Edits to an antibody Fv against a cupin domain-containing protein

The target was a cupin domain-containing protein from Actinomycetes: MHHPGYDIHHDPLFTTLQTMDLRALADRVDHPWHNQTLTRVGDVLIRLGVMQGEYHWHAHAGQDEFFLVLDGLFRIELDGADTVELRPWQGFTVPARMRHRPVAPVRSTVVMIERADVTPTGD

The starting Fv, numbered sequentially along its heavy (H:) and light (L:) chains, was: VH: EVQLAESGGGLVQPGGSLRLSCAASGFTVGDKAIHWVRQVTGNGLEWVSTINQGDTAYYSDSVKGRFTVSRENAKNALFLQINGLRAGDTAVYYCARFFFKVGSLEALWGRGTLVTVSS VL: DIQMTQSPSSLSASLGDRVTITCRASQTSSSVLNWYQQKPGKAPKLLIYGASNLQIGVPSRFSGSGSGTDFTLTISSLQPEDFATYYCQQLNDLPPWTFGQGTRLEIK

Backbone model:
């Protein structure tokens, strides 16, 4: 369920017809690596990350993972290509099967979008 | 301007050895994944080896046990030690780096260095 | 290693023709597949990345499609500068990132 050092919440906070305030949610986080499912859209989950530090190397066998940075600085280390660096308003999709490691050198707020059957810590 | 430059190719007898280098300019190689790819004259491209950001090395089956890739950060370069050379190793050897920019993937290739294994 | 098999190995075509080149992976390869064009004496030039994304500066007559094990490069109307050798390359898995054996496209 959880890796040591990560604060991952799988249950959606919001249903349809609910307005969410991502800044307010992010401001309340006091954990160095927080990941919260916000809502479900069909087979897809939308998640909020508030993160500083390093994740582990992982891959998802069947699912792409999209990252969109709202604040801070977010890096995606790739095995075989240069690290992708994302500033606010920049996004990147890591395709299925590609090993990667998210790294947030400063406190960063990130939206993630992925299929509902993904394991956040990888397969 | 960012560049990769290969050197160290030449004429060698079967069973011989060479040390190829891949020098970077305009960027620091130390935390980059770098690939070695070769092209036999009149044939296609063949991936040879990769050294990743963490210095883990990968090799194609055709070169395992004979080729060794390494990184020398003080020289801002990668090296490919190629041993036990055969006629089938005759090729132009390229090094390459891949990086993502907004709206594109960049593939940086060197000009290549020719290895000829004479009969 | 994931093996990449291109078809055909060579192809003769006329200006204005529509050309299709296929690439098959020995294992499932998602959308992380590149297509290159190479002319004699030159380094490969990236045309398509991630199976279907057109690289900046590449004409819109080039397109890529496919997923899983089967991938296609299409040139909708051949121009004189398109006669070259074309390669696919998979970057889906950890190394090796292997290339197809190439497709030589020649004037008919």
């Amino acid at each position: 369920m959880h890796h040591p050092g990560y604060d991952i919440h799988h249950d959606p906070l919001f249903t349809t017809l609910q307005t969410m305030d991502l800044r307010a949610l992010a401001d309340r986080v006091d954990h160095p690596w927080h990941n919260q499912t916000l809502t479900r859209v069909g087979d897809v989950l939308i998640r909020l990350g508030v993160m500083q530090g390093e994740y582990h190397w992982h891959a998802h066998a069947g699912q792409d993972e999209f990252f969109l940075v709202l604040d801070g600085l977010f890096r995606i280390e790739l095995d075989g290509a240069d690290t992708v660096e994302l500033r606010p308003w920049q996004g990147f999709t890591v395709p299925a099967r590609m090993r990667h490691r998210p790294v947030a050198p400063v406190r960063s707020t990130v939206v993630m979008i992925e299929r509902a059957d993904v394991t956040p810590t990888g397969d | 301007e960012v560049q990769l430059a290969e050197s160290g190719g030449g004429l060698v007898q079967p069973g011989g050895s060479l040390r190829l280098s891949c020098a970077a300019s305009g960027f620091t190689v130390g935390d980059k994944a770098i690939h070695w790819v070769r092209q036999v004259t009149g044939n296609g491209l063949e991936w040879v080896s990769t050294i990743n950001q963490g210095d883990t090395a990968y090799y194609s089956d055709s070169v395992k046990g004979r080729f060794t890739v390494s990184r020398e950060n003080a020289k801002n370069a990668l090296f490919l030690q190629i041993n036990g050379l055969r006629a089938g190793d005759t090729a132009v050897y390229y090094c390459a780096r891949f990086f993502f920019k907004v709206g594109s993937l960049e593939a940086l290739w060197g000009r290549g260095t020719l290895v000829t294994v004479s009969s | 290693d994931i093996q990449m098999t291109q078809s055909p190995s060579s192809l003769s075509a006329s200006l204005g023709d529509r050309v299709t080149i296929t690439c098959r992976a020995s294992q499932t390869s998602s959308s992380v597949l590149n297509w290159y064009q190479q002319k004699p004496g030159k380094a490969p030039k990236l045309l398509i990345y991630g199976a279907s994304n057109l690289q900046i500066g590449v004409p819109s007559r080039f397109s890529g499609s496919g997923s899983g094990t089967d991938f296609t490069l299409t040139i909708s109307s051949l121009q004189p500068e398109d006669f070259a050798t074309y390669y696919c390359q998979q970057l889906n898995d950890l190394p090796p990132w292997t290339f197809g054996q190439g497709t030589r496209l020649e004037i008919k």

All structures and binding outcomes are predictions from modeled interfaces, not measurements.

The first mutant, H:N52D/H:F99L/H:F100L, ranked lower than the starting design, which served as the parent sequence. H:N52 had hydrogen-bonded to target D79, H:F99 had rested on target D82, and H:F100 had covered target L78, A81, V84 and F92. The mutant had no reliable bound pose. Placing an acid beside D79 and shrinking the side chain over the hydrophobic patch were both plausible costs.

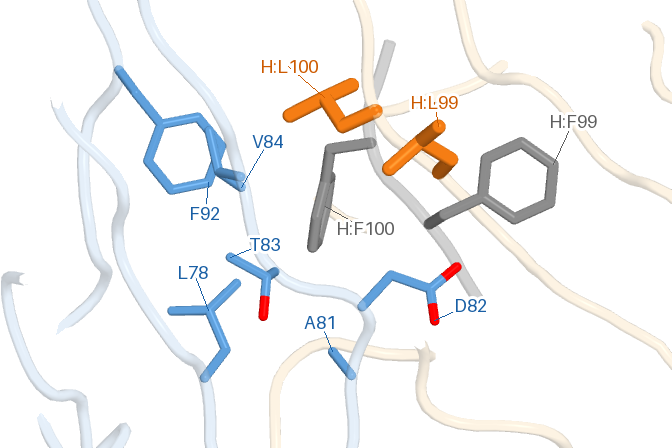
H:F100L and H:F99L are shown near target L78, A81, D82, V84 and F92, with old side chains gray, new ones orange and target residues blue. In every panel, a dashed line is a polar contact in that particular model; the discussion ignores those that don't recur across predictions.

H:N52K/H:R97K was predicted to destabilize the complex. It replaced the hydrogen-bond partner of target D79 and the salt-bridge partner of target D82, and neither lysine could be placed with confidence. Since both offered positive charge to an aspartate, side-chain length and hydrogen-bond geometry probably mattered as well as charge.

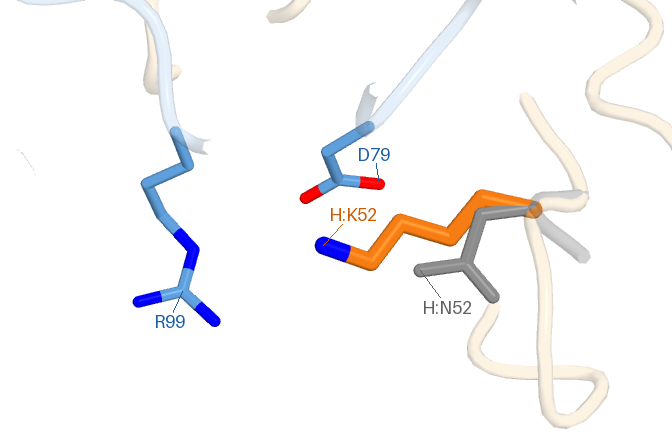
H:N52K is overlaid on the parent pose beside target D79 and R99.

The mutant H:R97S/H:F100D ranked lower. Its binding mode was uncertain, but serine cannot reproduce the salt bridge from H:R97 to target D82. Aspartate would also bring a charge to the nonpolar target surface that H:F100 had covered, where shedding water is costly. Either edit could have accounted for the result.

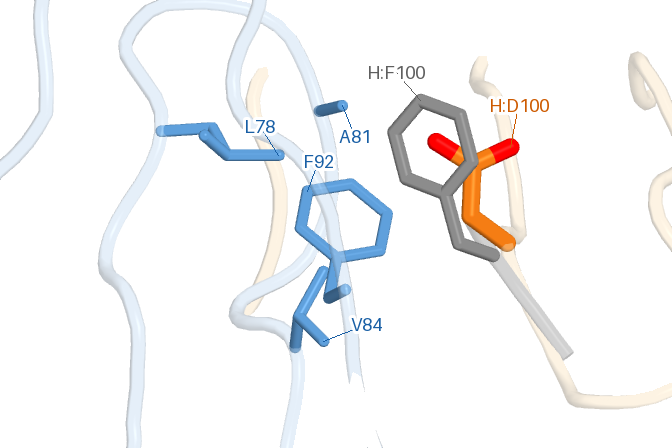
H:F100D is overlaid on the parent pose among target L78, A81, V84 and F92.

H:F99K/H:V102R was predicted to stabilize the complex greatly and became the parent sequence. H:K99 lay against target D82, as the phenylalanine had. H:V102 had only grazed target Q90, and H:R102 made no lasting contact. Elsewhere, H:N52 gained packing against target D79 and H:F100 lost target V84. A cation in place of an aromatic ring beside D82 was a likely source of the gain, although both edits added positive charge and their effects were not separated.

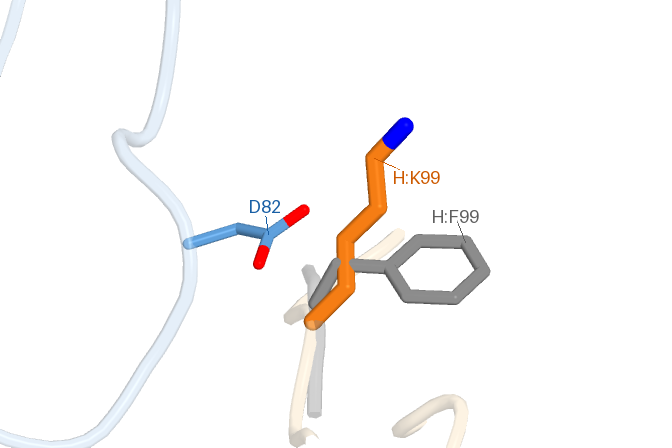
H:F99K is shown beside target D82.

H:K99F/H:R102V/L:N92Q ranked far lower than the new parent sequence. H:F99 again lay on target D82, H:V102 had no stable partner, and H:F100 recovered target V84. L:Q92 exchanged the asparagine's packing against target R97 for a hydrogen bond to the backbone of target A96. That bond evidently did not make up for reverting the two basic residues.

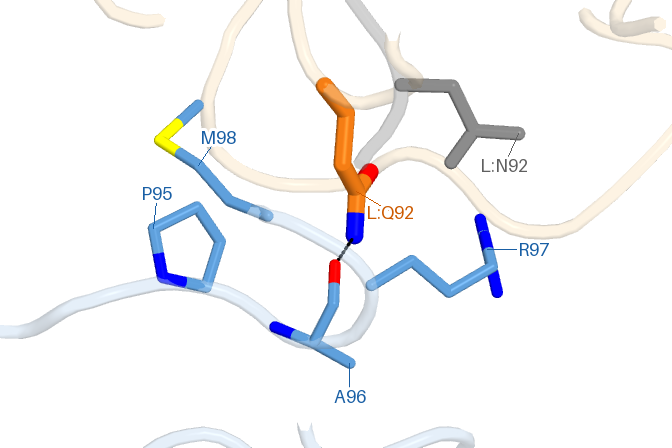
L:N92Q is shown with target P95, A96, R97 and M98.

For H:K99F/H:K101E, the prediction was a less stable complex. Phenylalanine kept the contact with target D82, and neither residue at H:101 engaged the target steadily. H:N52 lost its packing against target D79, while H:F100 traded target A81 for V84. Removing two lysines and adding an acid may have weakened attraction to the acidic target loop.

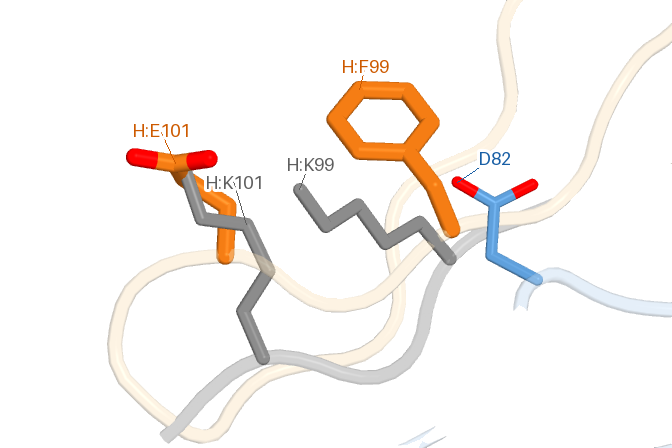
H:K99F and H:K101E are shown with target D82.

The mutant H:R97M/L:S30G/L:D93V was predicted to destabilize the complex severely. In the parent sequence, H:R97 paired with target D82, while L:S30 and L:D93 lay against target A96 and R97, respectively, and hydrogen-bonded to their backbones. No dependable pose emerged for the mutant. Loss of the salt bridge was a likely contributor, since methionine is uncharged, but the light-chain edits could also have mattered.

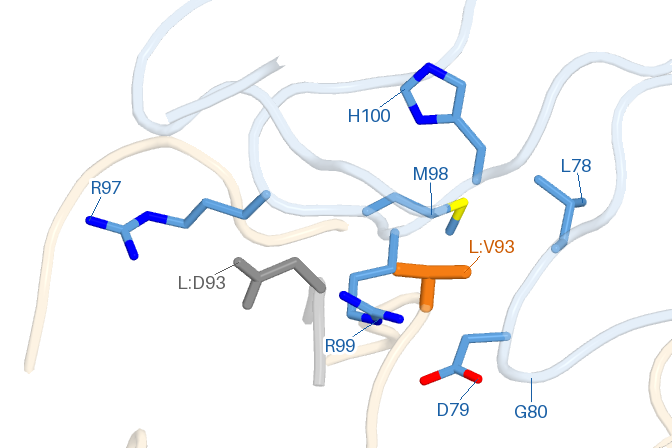
L:D93V is overlaid on the parent pose near target D79, G80, R97, M98 and R99.

H:Q53E/L:L94F ranked lower. H:E53 kept the glutamine's hydrogen bond to target T83 but lost the one to the backbone of target L78, and it brought a negative charge close to target E77. L:F94 contacted target D79 and G80, whereas the leucine had touched target R99. H:N52 gained a hydrogen bond to the backbone of target G80, and H:K32 left target D82. Charge repulsion and loss of the amide donor at H:53 offered a reasonable, though unisolated, explanation.

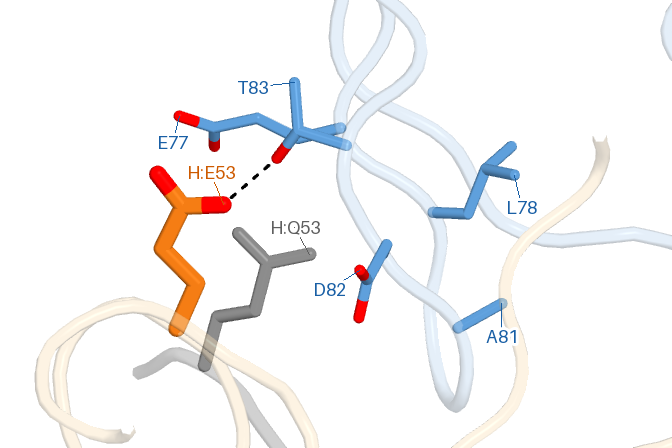
H:Q53E is shown with target E77, L78, A81, D82 and T83.

H:K99F/L:N92Q was predicted to destabilize the complex. L:Q92 retained the contact with target R97, added packing against target P95 and A96, and hydrogen-bonded to the A96 backbone. H:F99 stayed on target D82, and H:F100 exchanged target A81 for V84. The broader light-chain contact apparently failed to offset loss of the lysine. The drop was smaller than with H:K99F/H:R102V/L:N92Q, suggesting that H:R102 helped in this background, perhaps through its charge.

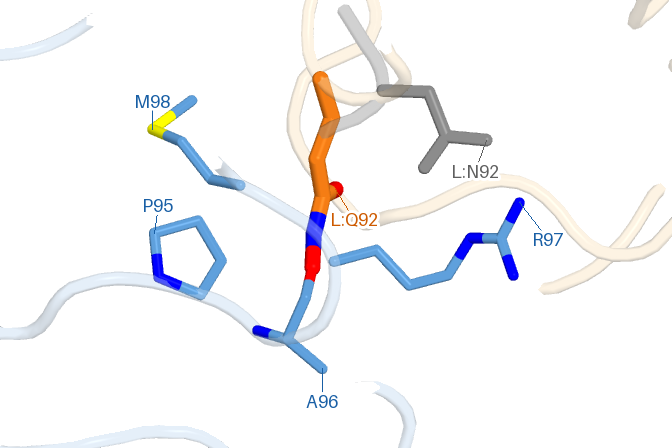
L:N92Q is shown alongside the target segment from P95 to M98.

The mutant H:H35Y/H:Q53F ranked far lower. H:H35 had sat against target G80 and hydrogen-bonded to its backbone, and H:Q53 had bonded to target L78 and T83. The new arrangement could not be modeled reliably. Tyrosine may have been too long for the close approach to G80, and a phenylalanine side chain cannot supply the glutamine's hydrogen bonds.

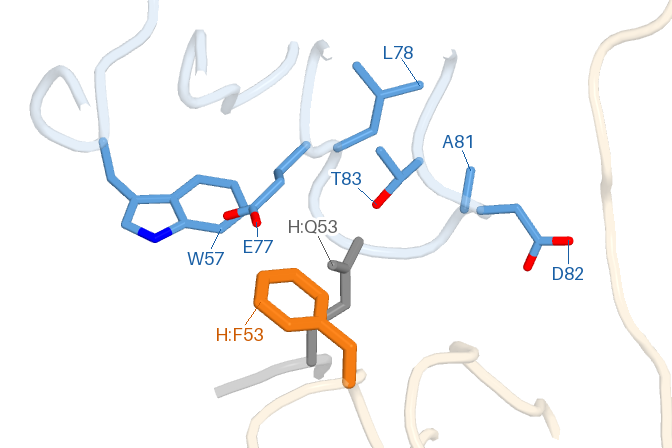
H:Q53F is shown near target W57, E77, L78 and T83.

A large destabilization was predicted for H:A33I/L:D93W. The small H:A33 had fitted against target G80, and L:D93 had met target R97 through packing and a main-chain hydrogen bond. Without a trustworthy mutant pose, the cause could only be inferred: both edits added bulk at close contacts, and tryptophan also removed an acid next to an arginine.

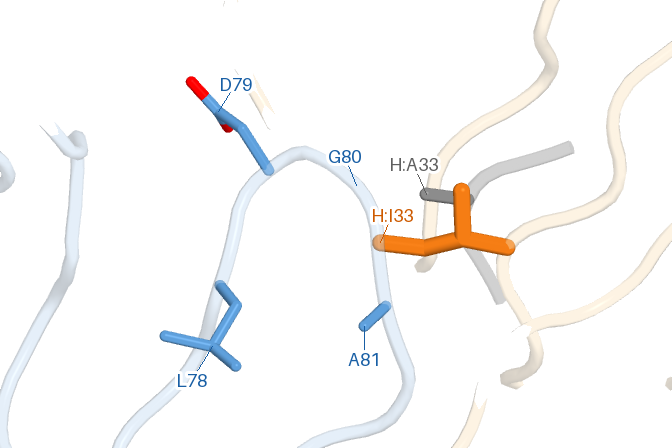
H:A33I is shown with target L78, D79, G80 and A81.

H:F100I/L:L94S ranked far below the parent sequence. H:F100 had covered target L78, A81 and F92, and L:L94 had leaned on target R99. The mutant's placement was unresolved. Although isoleucine is hydrophobic, its branched shape may have substituted poorly for a broad ring, and serine offered less packing surface than leucine.

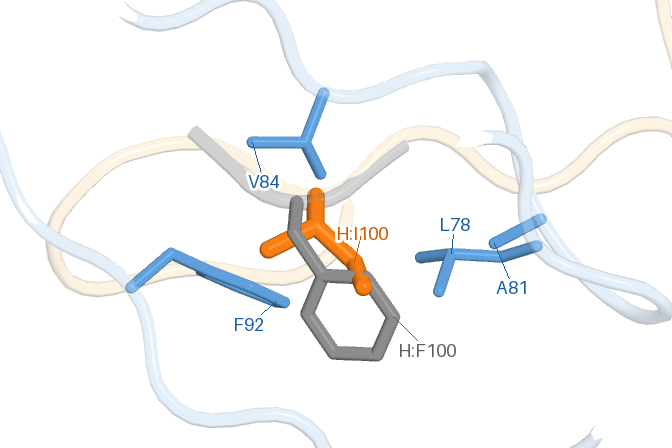
H:F100I is shown among target L78, A81, V84 and F92.

H:F98I/H:S104N/L:S30G left the ranking essentially unchanged, and the parent sequence was retained. H:I98 preserved both the packing against target A81 and the main-chain hydrogen bond with target D82, suggesting that no ring was needed there. H:104 had no steady contact before or after. L:G30 lost the serine's hydrogen bond to target A96 and only brushed P95 and A96. H:N52 moved its packing from target D79 to W57, and H:Q53 and L:P96 reached target E77 and D79, respectively. H:A33 lost target G80 and H:F100 lost target F92, so gains and losses may have canceled.

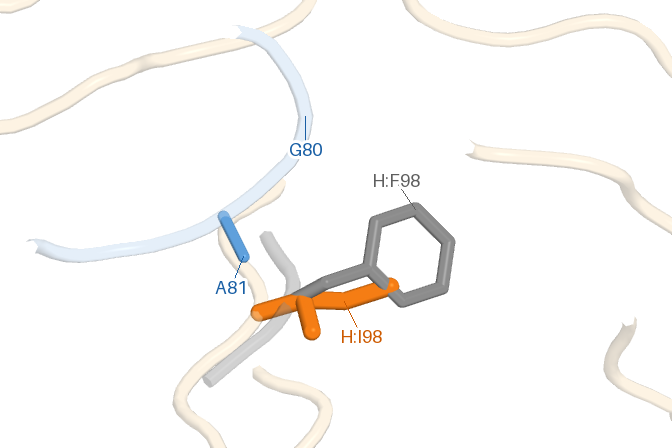
H:F98I is shown beside target G80 and A81.

The mutant H:A33H/L:N92D was predicted to destabilize the complex strongly. H:A33 had contacted target G80 and L:N92 had contacted target R97, but their replacements could not be positioned reliably. An acid near R97 might have been expected to help. As with isoleucine, crowding at H:33 was therefore a plausible cause, though neither substitution was tested alone.

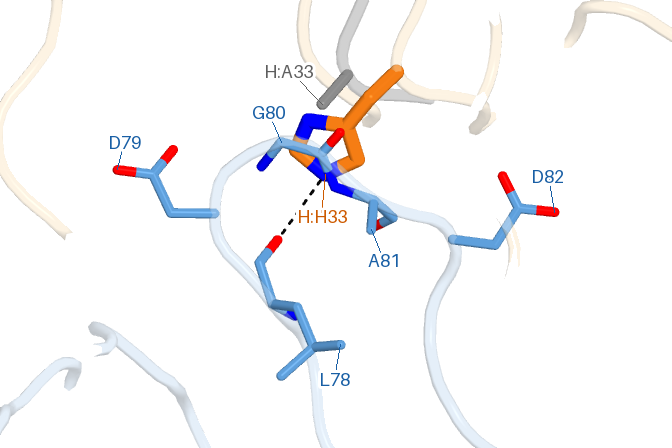
H:A33H is shown with the target segment from L78 to D82.

H:F98L/H:R102V/L:N92Q ranked higher and was carried forward as the parent sequence. H:L98 kept the packing against target A81 and the main-chain bond with target D82, while H:V102 grazed target Q90 where arginine had lacked a steady partner. L:Q92 left target R97 to rest on P95 and hydrogen-bond to the A96 backbone. H:A33 exchanged packing against target G80 for a backbone hydrogen bond to D82, H:N52 shifted its packing from target D79 to W57, H:Q53 reached target E77, and L:D93 lost its packing against target R97. The smaller leucine may have let the heavy chain settle differently, since similar shifts accompanied H:F98I, and the longer glutamine may have helped with H:K99 present. No single edit could be credited.

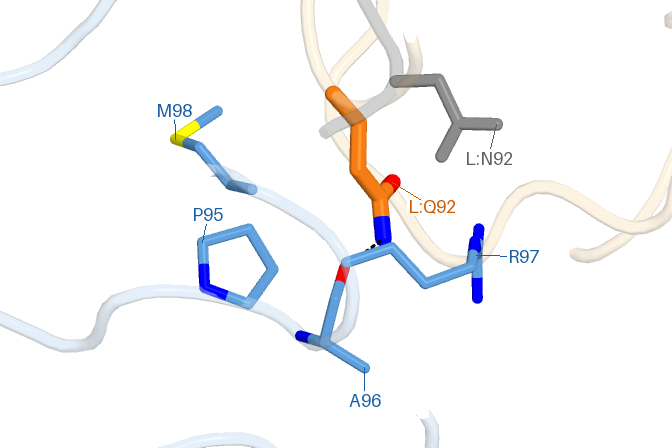
L:N92Q is shown next to target P95, A96, R97 and M98.

H:K99F/H:S104N/L:P95T ranked far lower than this parent sequence. H:K99 had both touched target D82 and hydrogen-bonded to the backbone of target T83, whereas phenylalanine kept only the D82 contact. Neither H:104 nor L:95 engaged the target steadily in either form. The pose shifted, removing the bond from H:A33 to target D82 and the contacts of H:N52 and H:Q53 with target W57 and E77. In exchange, H:A33 met target G80, L:L94 met target D79, and L:Q27 hydrogen-bonded to target R97. Loss of the lysine was again a likely cause, although replacing the proline may also have reshaped CDR-L3.

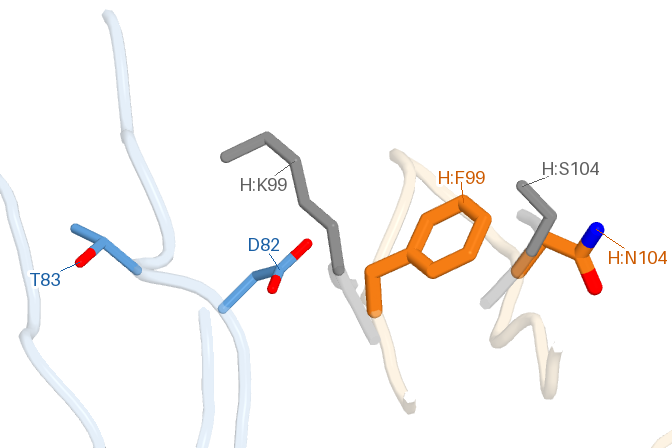
H:K99F and H:S104N are shown with target D82 and T83.

The best design carried H:F98L/H:F99K/L:N92Q relative to the start and ranked far higher than it, with a moderately confident predicted interface: VH: EVQLAESGGGLVQPGGSLRLSCAASGFTVGDKAIHWVRQVTGNGLEWVSTINQGDTAYYSDSVKGRFTVSRENAKNALFLQINGLRAGDTAVYYCARLKFKVGSLEALWGRGTLVTVSS VL: DIQMTQSPSSLSASLGDRVTITCRASQTSSSVLNWYQQKPGKAPKLLIYGASNLQIGVPSRFSGSGSGTDFTLTISSLQPEDFATYYCQQLQDLPPWTFGQGTRLEIK

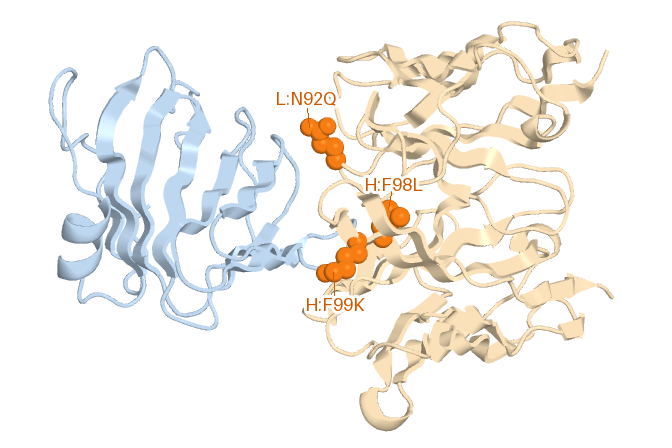
The final complex is shown with the target pale blue, the binder pale orange and the side chains that differ from the start as orange spheres.

Overall, the predictions favored a binder that surrounded the acidic target loop from D79 to T83 with positive charge and hydrogen bonds. Target D82 was met by a salt-bridging arginine at H:97 and a lysine at H:99, and every mutant that returned this lysine to phenylalanine ranked lower. H:N52 and H:Y58 hydrogen-bonded to target D79, H:H35 and L:W97 to the backbone of target G80, and the neutral amide of H:Q53 to target L78, A81 and T83. The favored packing came from a small residue at H:33 and phenylalanine at H:100 over target L78, A81, V84 and F92, while an aliphatic side chain sufficed at H:98. At the neighboring target loop, L:V32 covered P95 and M98, L:Q92 bonded to the A96 backbone, and L:D93 formed a salt bridge with R97.

The predictions disfavored acids at H:52, H:53 and H:100, added bulk at H:33 and H:35, and the tested replacements of H:R97, H:K99 and H:F100. Because the edits came in groups, these preferences for individual positions remain inferences.